Designing an antibody Fv against UDP-3-O-[3-hydroxymyristoyl] glucosamine N-acyltransferase

The target was UDP-3-O-[3-hydroxymyristoyl] glucosamine N-acyltransferase from Enterobacterales, an enzyme of lipid A synthesis. The sequence used may represent just one domain.

Target sequence: MPSIRLADLAQQLDAELHGDGDIVITGVASMQSAQTGHITFMVNPKYREHLGLCQASAVVMTQDDLPFAKSAALVVKNPT

Starting Fv: VH: EVKLQESGPSLVKPSQTLSLTCSVTGDDINNVFISWIRQFPGNRLEYMGFVINDDYAKYNPSLKSRISITRDTSKNQYYLDLNSVTTEDTAVYYCANLSLDYWGQGTTVTVSS VL: DIELTQSPATLSVTPGNSVSISCRASQSVISKDGDNYLFWYQQKSHESPRLLIKYGSELVSGIPSRFSGSGSGTDFTLSINSVETEDLAVYFCQQSLKPPPTFGGGTKLEIK

The predicted pose of the binder on its target:
Amino acid sequence: MPSIRLADLAQQLDAELHGDGDIVITGVASMQSAQTGHITFMVNPKYREHLGLCQASAVVMTQDDLPFAKSAALVVKNPT
Amino acid sequence: EVKLQESGPSLVKPSQTLSLTCSVTGDDINNVFISWIRQFPGNRLEYMGFVINDDYAKYNPSLKSRISITRDTSKNQYYLDLNSVTTEDTAVYYCANLSLDYWGQGTTVTVSS
Amino acid sequence: DIELTQSPATLSVTPGNSVSISCRASQSVISKDGDNYLFWYQQKSHESPRLLIKYGSELVSGIPSRFSGSGSGTDFTLSINSVETEDLAVYFCQQSLKPPPTFGGGTKLEIK
């Protein structure tokens, strides 16, 4: 299975990494279906309160979303 | 075993849109993040861009406004569209994983009248 | 964009001798964590590039130990100790510190 270190993914996305850069990422999934090894994207602020239920290893989000993070986060200017 | 295979037309006329497909076999497309890279005559390599999910893509600024990278999860395929091509777009086109450590075989595209 | 300048453009070598290929970056490729985001590739005729060296110096599993990488920041070297005939290829450096990823112009290794 192809994989990428979270730190390396952060460089590719031009993102600010919050969390352990050695986390291994193996895929992408929706917030509802993500599990260990997945990244997901939080695009809608309505879902900030759902971050506690998300099983993703890291979440791509904006700076404004960061206070709600419960996992490693990749902070970007535009998650779209 | 994951395999990446590029396909599409080998000849495209100037001003047309170049459309290529990267077919992924051996894994689900959500577990294979891909990039597009091209190699010009004379060996120069240029990173073109990537897409992760249906809405998140980043492109080389040198190709800004001409490039689109998309995917279709039901077909397990990624796509490259390059608009308004010129002879300068003649190259071998590769898809590769995001880390650039696993590449397809490449497909040669010539832009000519 | 970070520009990568490789030298020389072409090398010609007798099997068994050693060579070095230089890559100079227009700005440092060291991350905040101290990792060099500089990579080396081999491309044989009619093949896609093959990754040899990660992070400036980490040999990829399955690559012969005669290949090694050194350097940091802006100056990097790929070394091939005791060149073999199968090493005929073009060699590229590549950076992934700052988008877009960029490649050096390549060095063609010819075998005498």
């Amino acid at each position: 299975m192809p994989s990428i270190r979270l730190a390396d993914l952060a460089q590719q996305l031009d993102a600010e990494l919050h969390g352990d850069g050695d986390i291994v990422i193996t895929g992408v999934a929706s917030m509802q279906s993500a599990q260990t090894g997945h990244i997901t994207f939080m695009v809608n602020p309505k879902y900030r309160e759902h971050l506690g239920l998300c099983q993703a290893s890291a979440v791509v989000m904006t700076q404004d979303d960061l206070p709600f993070a419960k996992s490693a986060a990749l902070v970007v200017k535009n998650p779209t | 075993e994951v395999k990446l295979q590029e396909s599409g037309p080998s000849l495209v006329k100037p001003s047309q849109t170049l459309s290529l497909t990267c077919s992924v076999t051996g894994d689900d497309i959500n577990n294979v993040f891909i990039s597009w890279i091209r190699q010009f005559p004379g060996n120069r390599l240029e990173y073109m861009g990537f897409v992760i999910n249906d809405d998140y893509a980043k492109y080389n600024p040198s190709l800004k406004s001409r490039i689109s990278i998309t995917r279709d999860t039901s077909k397990n395929q990624y796509y490259l569209d390059l608009n308004s091509v010129t002879t300068e777009d003649t190259a071998v086109y590769y898809c590769a994983n995001l880390s650039l450590d696993y590449w397809g075989q490449g497909t040669t595209v010539t832009v000519s009248s | 964009d970070i520009e990568l300048t490789q030298s020389p453009a072409t090398l010609s070598v007798t099997p068994g001798n050693s060579v070095s290929i230089s890559c100079r970056a227009s700005q440092s490729v060291i991350s905040k964590d101290g990792d060099n985001y500089l990579f080396w590739y081999q491309q044989k005729s009619h093949e896609s590039p093959r990754l040899l060296i990660k992070y400036g110096s980490e040999l990829v599993s399955g690559i012969p130990s005669r290949f090694s990488g050194s350097g940091s920041g802006t100056d990097f070297t790929l070394s091939i100790n005791s060149v073999e005939t199968e090493d005929l290829a073009v060699y590229f450096c590549q950076q992934s510190l700052k988008p877009p990823p960029t490649f050096g112009g390549g060095t063609k290794l010819e075998i005498k």

The site took in the target's N-terminus, a helix including D8, Q12 and L13, strand residues I39 and F41, and loops around V28 and P79. Binder residues are marked HC (heavy chain) or LC (light chain), and unmarked residues are the target's. Numbering runs sequentially along each chain, not by an antibody scheme. Every structure and binding outcome here came from computation rather than experiment.

Round 1. The starting design, the first running best, received two CDR-H2 mutations: N to M at HC position 53 and Y to V at HC position 56. The asparagine had rested on F41, and the tyrosine on L13, F41 and P79. According to the prediction, the pair made the binder worse at holding the target, and it was dropped. Methionine reached V28 as well as F41, but valine kept only F41. Lost ring contacts may have outweighed the gain, though neither mutation was tested alone.

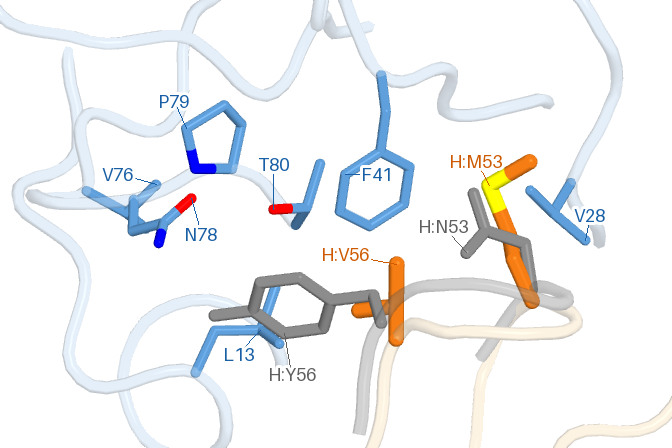
HC N53M and Y56V near L13, V28, F41 and P79, with old side chains gray, new ones orange and target residues blue. These views use one predicted model apiece and draw its polar contacts as dashes; some don't hold up in repeat predictions, and the text doesn't count them.

Round 2. Y to S at HC position 56 came with L to F at HC position 98, in CDR-H3. The tyrosine had touched L13, F41 and P79, and the leucine I4 and Q12. There was reason to expect binding that was neither stronger nor weaker, so the running best stood. Serine retained only F41, while phenylalanine added D8 and L9. A gain in one place may have offset a loss in the other.

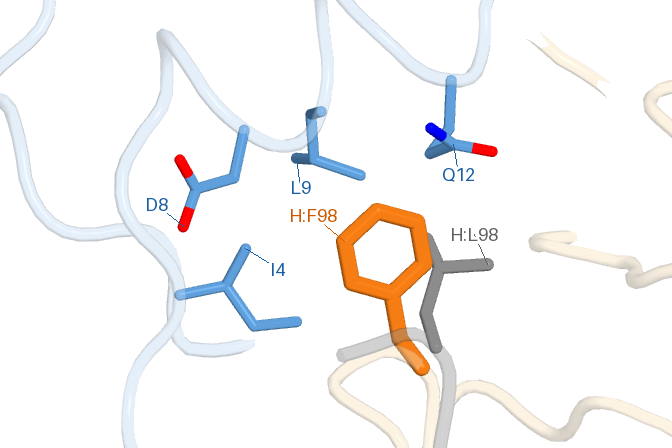
HC L98F beside I4, D8, L9 and Q12.

Round 3. D to N at HC position 27 (CDR-H1) was paired with D to R at LC position 33 (CDR-L1). The HC aspartate had grazed M1 and P2, and the LC one had no steady contact. What the pair did in the model, basically, was boost binding, and this became the running best. The asparagine made no lasting contact, but the arginine lay against A7 and G21 and formed a salt bridge with D22. HC S99 also gained a hydrogen bond to the S3 backbone. The new charge pairing plausibly helped, despite the nearby positive R5, but this round could not divide the credit.

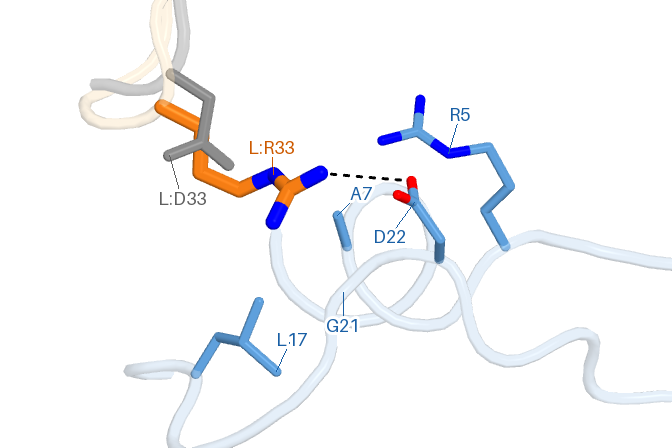
LC D33R among R5, A7, G21 and D22.

Round 4. The mutation was F to N at HC position 33, in CDR-H1, where the ring had covered I4, I25, G27, V28 and I39. The prediction made this binder far worse at holding the target, and it was discarded. Asparagine only brushed V28, and HC I52, L98 and S99 lost contacts too. A small polar side chain probably could not fill this hydrophobic patch.

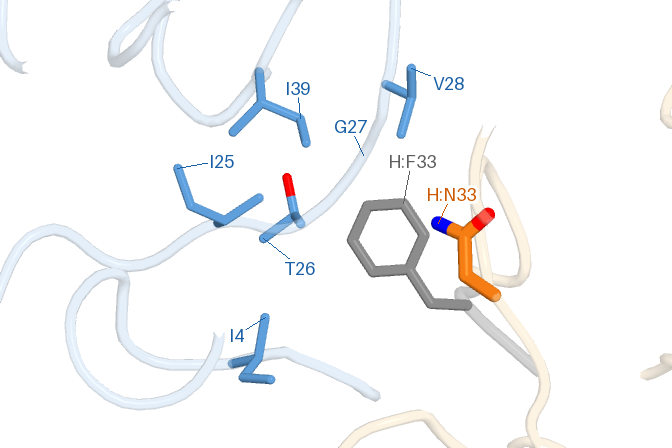
HC F33N with I4, I25, G27, V28 and I39.

Round 5. Next came P to A at LC position 101, a CDR-L3 proline that had scarcely met Q12. Binding was expected to be neither stronger nor weaker, and the proline stayed. Alanine had no steady contact. Elsewhere, R5 lost its salt bridge to LC D35 and hydrogen bond to LC Y55, but also its repulsive closeness to LC R33, so the effects may have cancelled.

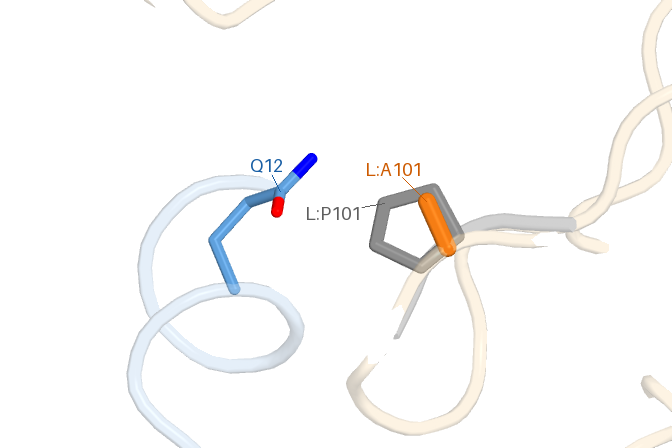
LC P101A near Q12.

Round 6. F to V at HC position 33 again replaced the ring spanning I4, I25, G27, V28 and I39. Its predicted effect was to reduce binding, and it was not kept. Valine hardly reached V28, although HC N31 gained packing and a backbone hydrogen bond there. Alongside round 4, this suggested that the patch needed bulk as well as hydrophobicity.

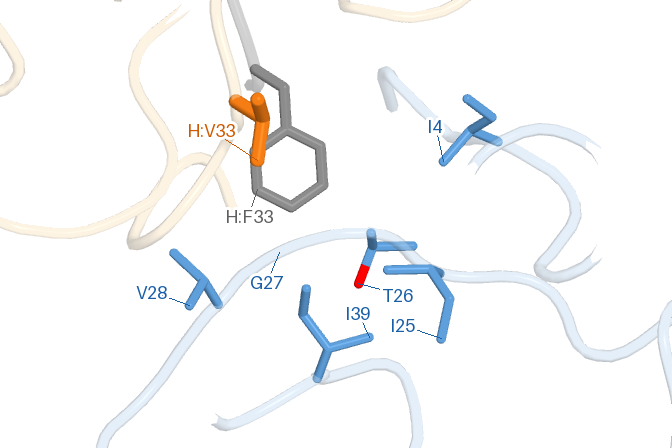
HC F33V with I4, I25, G27, V28 and I39.

Round 7. N to T at HC position 53 changed a residue that, in the running best, lay against V28 and F41. According to the prediction, it made the binder better at holding the target, and it was carried forward. Threonine touched the same two residues, while HC I52 lost I39, so the contacts alone did not explain the gain. Its compact shape and methyl group may have suited these nonpolar neighbours.

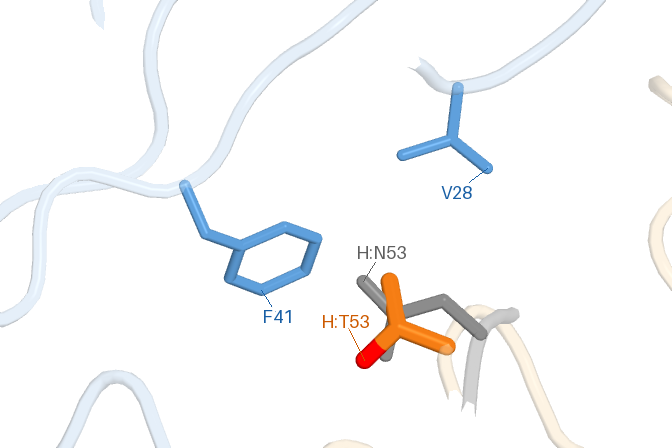
HC N53T against V28 and F41.

Round 8. Two CDR-H2 residues changed together: F to L at HC position 50 and Y to H at HC position 56. The phenylalanine had contacted Q12 and L13, and the tyrosine L13, F41, P79 and T80. There was reason to expect far weaker binding, and both mutations were rejected. Leucine made no steady contact. Histidine kept F41 and T80 and hydrogen-bonded to the P79 backbone, but missed L13. HC F33 also lost I4 and I39. Stripping both rings from L13 was a possible cause, though neither mutation could be blamed alone.

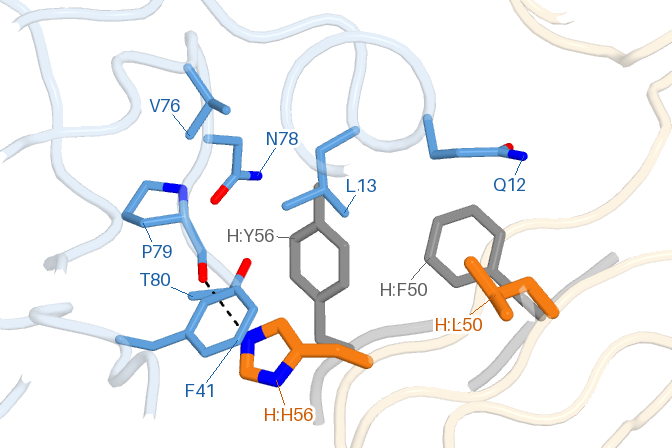
HC F50L and Y56H near Q12, L13, F41, P79 and T80.

Round 9. I to G at HC position 34 removed a CDR-H1 side chain with no steady target contact. In the model, this boosted binding and gave a new running best. Glycine made no contact either, leaving the gain unexplained. Added backbone freedom might have helped the adjacent HC F33 settle.

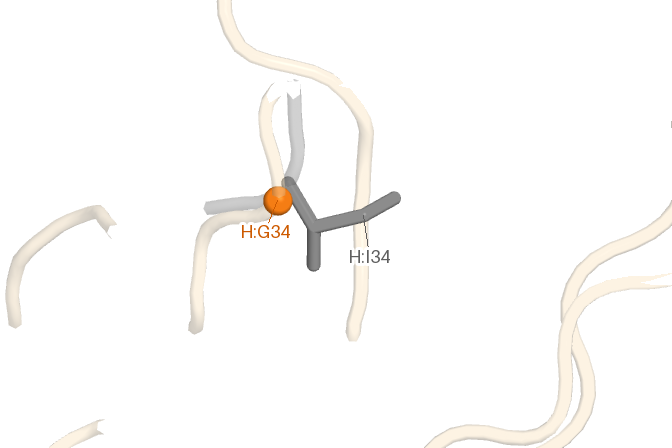
HC I34G, with no target residue close enough to draw.

Round 10. N to D at HC position 27 restored the starting residue, replacing an asparagine that now skimmed M1 and P2. The prediction left the binder no better or worse at holding the target, and asparagine was retained. Aspartate leaned on M1. This indifference pointed to LC R33 as the likelier source of the gain in round 3.

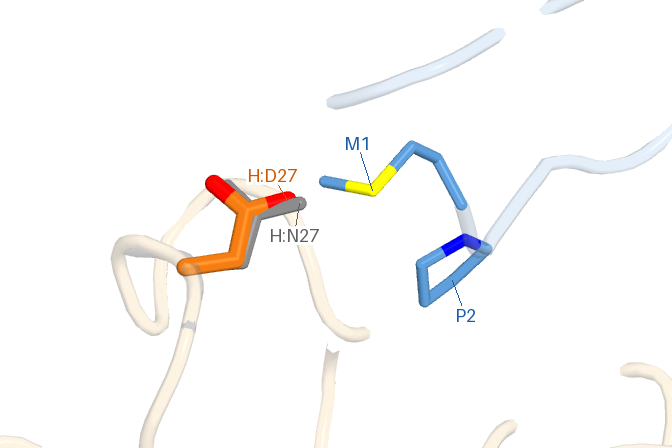
HC N27D beside M1 and P2.

Round 11. S to A at HC position 99 accompanied P to V at LC position 101. The serine had hydrogen-bonded to the S3 backbone, and the proline had grazed Q12. The pair was expected to make binding neither stronger nor weaker and was set aside. Alanine lost the bond and only brushed S3, while valine met Q12 just as faintly. That hydrogen bond seemed dispensable.

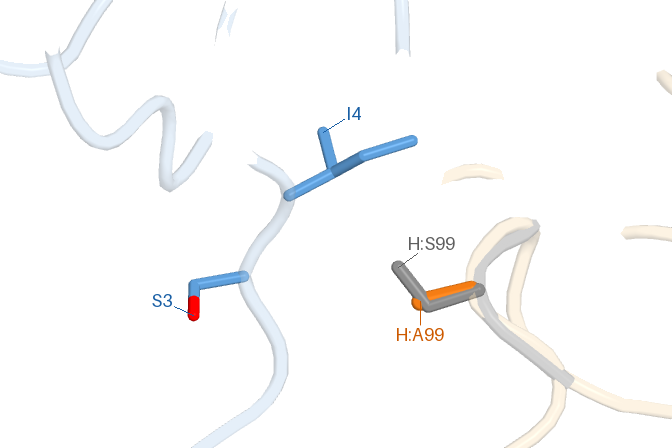
HC S99A near S3 and I4.

Round 12. S to D at LC position 31 altered a CDR-L1 residue without a steady contact. What it did, as modelled, was leave binding as it was, so it was not adopted. Aspartate just reached Q11. LC S96 gained a backbone hydrogen bond to Q12 as LC L97 lost one to Q11, perhaps an even trade.

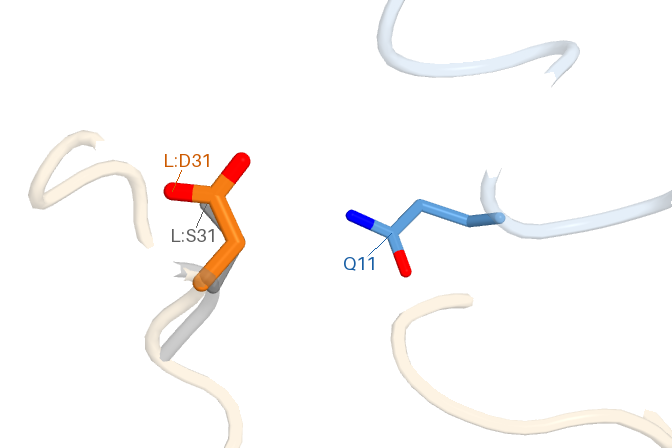
LC S31D near Q11.

Round 13. S to D at LC position 31 returned, alongside V to A at LC position 60, in CDR-L2. Neither original residue had steadily touched the target. According to the prediction, the binder held the target about as well as before, and the running best stood. Aspartate again brushed Q11, the same hydrogen bonds were exchanged, and alanine stayed clear. Both positions seemed peripheral.

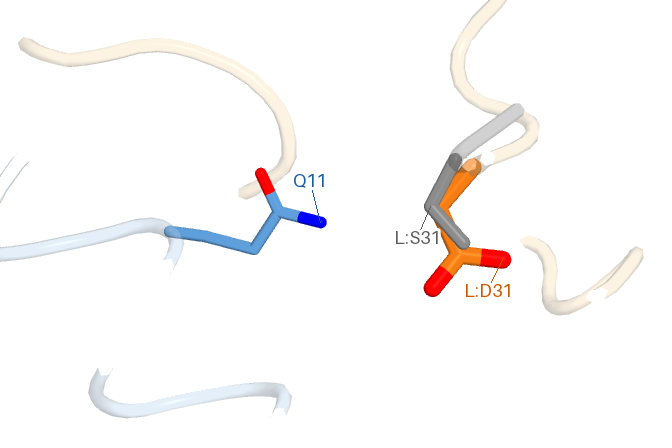
LC S31D and the neighbouring Q11.

Round 14. V to A at LC position 60, where valine had no lasting contact, was then tried alone. There was reason to expect unchanged binding, and valine stayed. Alanine had no partner either, presumably because the position lay outside the interface.

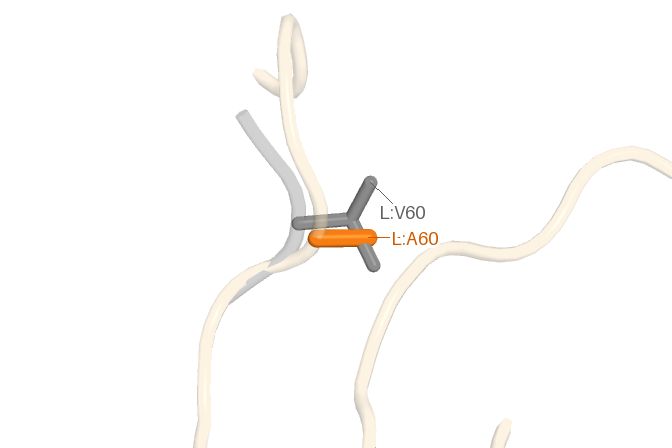
LC V60A, with no target residue near enough to show.

Round 15. N to M at HC position 27 replaced the asparagine skimming M1 and P2. In the model it left binding as it was, and it was not kept. Methionine settled against both residues, but contact with a probably mobile chain end may have been worth little.

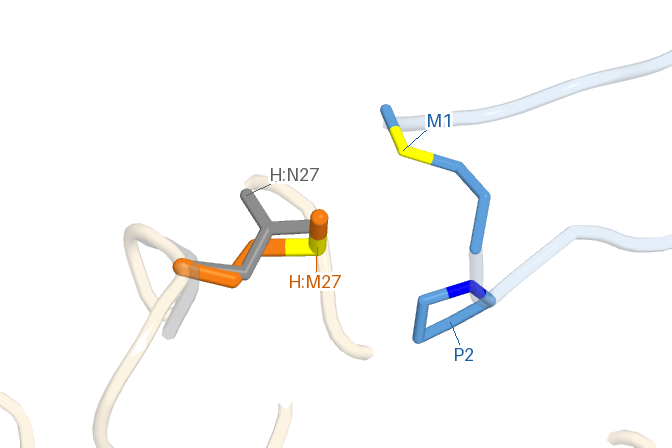
HC N27M beside M1 and P2.

Round 16. L to Y at LC position 97 changed a CDR-L3 residue whose backbone had hydrogen-bonded to Q11. The prediction made the binder no better or worse at holding the target, and leucine remained. Tyrosine preserved the bond, as might be expected of a backbone interaction. Elsewhere, HC L98 gained a backbone hydrogen bond to Q12, while HC F33 lost L9 and HC F50 lost Q12.

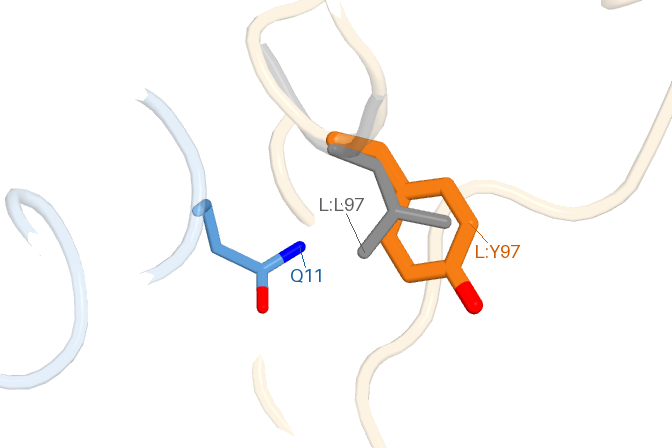
LC L97Y beside Q11.

The overall best was the design from round 9, carrying D to N at HC position 27, I to G at HC position 34, N to T at HC position 53 and D to R at LC position 33. It was predicted to bind far better than the start, with a confidently modelled interface.

Final Fv: VH: EVKLQESGPSLVKPSQTLSLTCSVTGNDINNVFGSWIRQFPGNRLEYMGFVITDDYAKYNPSLKSRISITRDTSKNQYYLDLNSVTTEDTAVYYCANLSLDYWGQGTTVTVSS VL: DIELTQSPATLSVTPGNSVSISCRASQSVISKRGDNYLFWYQQKSHESPRLLIKYGSELVSGIPSRFSGSGSGTDFTLSINSVETEDLAVYFCQQSLKPPPTFGGGTKLEIK

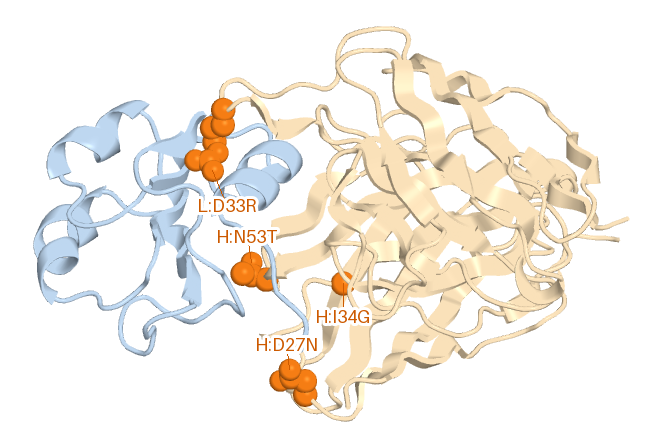
The final complex, with the target pale blue, the binder pale orange and side chains differing from the start as orange spheres.

The predictions favored, most clearly, a large hydrophobic ring at HC position 33, covering I4, L9, I25, G27, V28 and I39. They also favored threonine at HC position 53 against V28 and F41, and glycine at HC position 34, for reasons the contacts did not reveal. Aromatics at HC positions 50 and 56, around L13 and F41, looked worth keeping, although they were only changed in combinations and one design tolerated serine at 56.

On the polar side, the predictions favored arginine at LC position 33 facing D22, while LC Y37 and Y55, never varied, hydrogen-bonded to D8. The substitutions tried at HC positions 27 and 99 and LC positions 31, 60, 97 and 101 offered little. The changes to avoid were a smaller side chain at HC position 33, whether polar or not, and replacing HC F50 and Y56 together.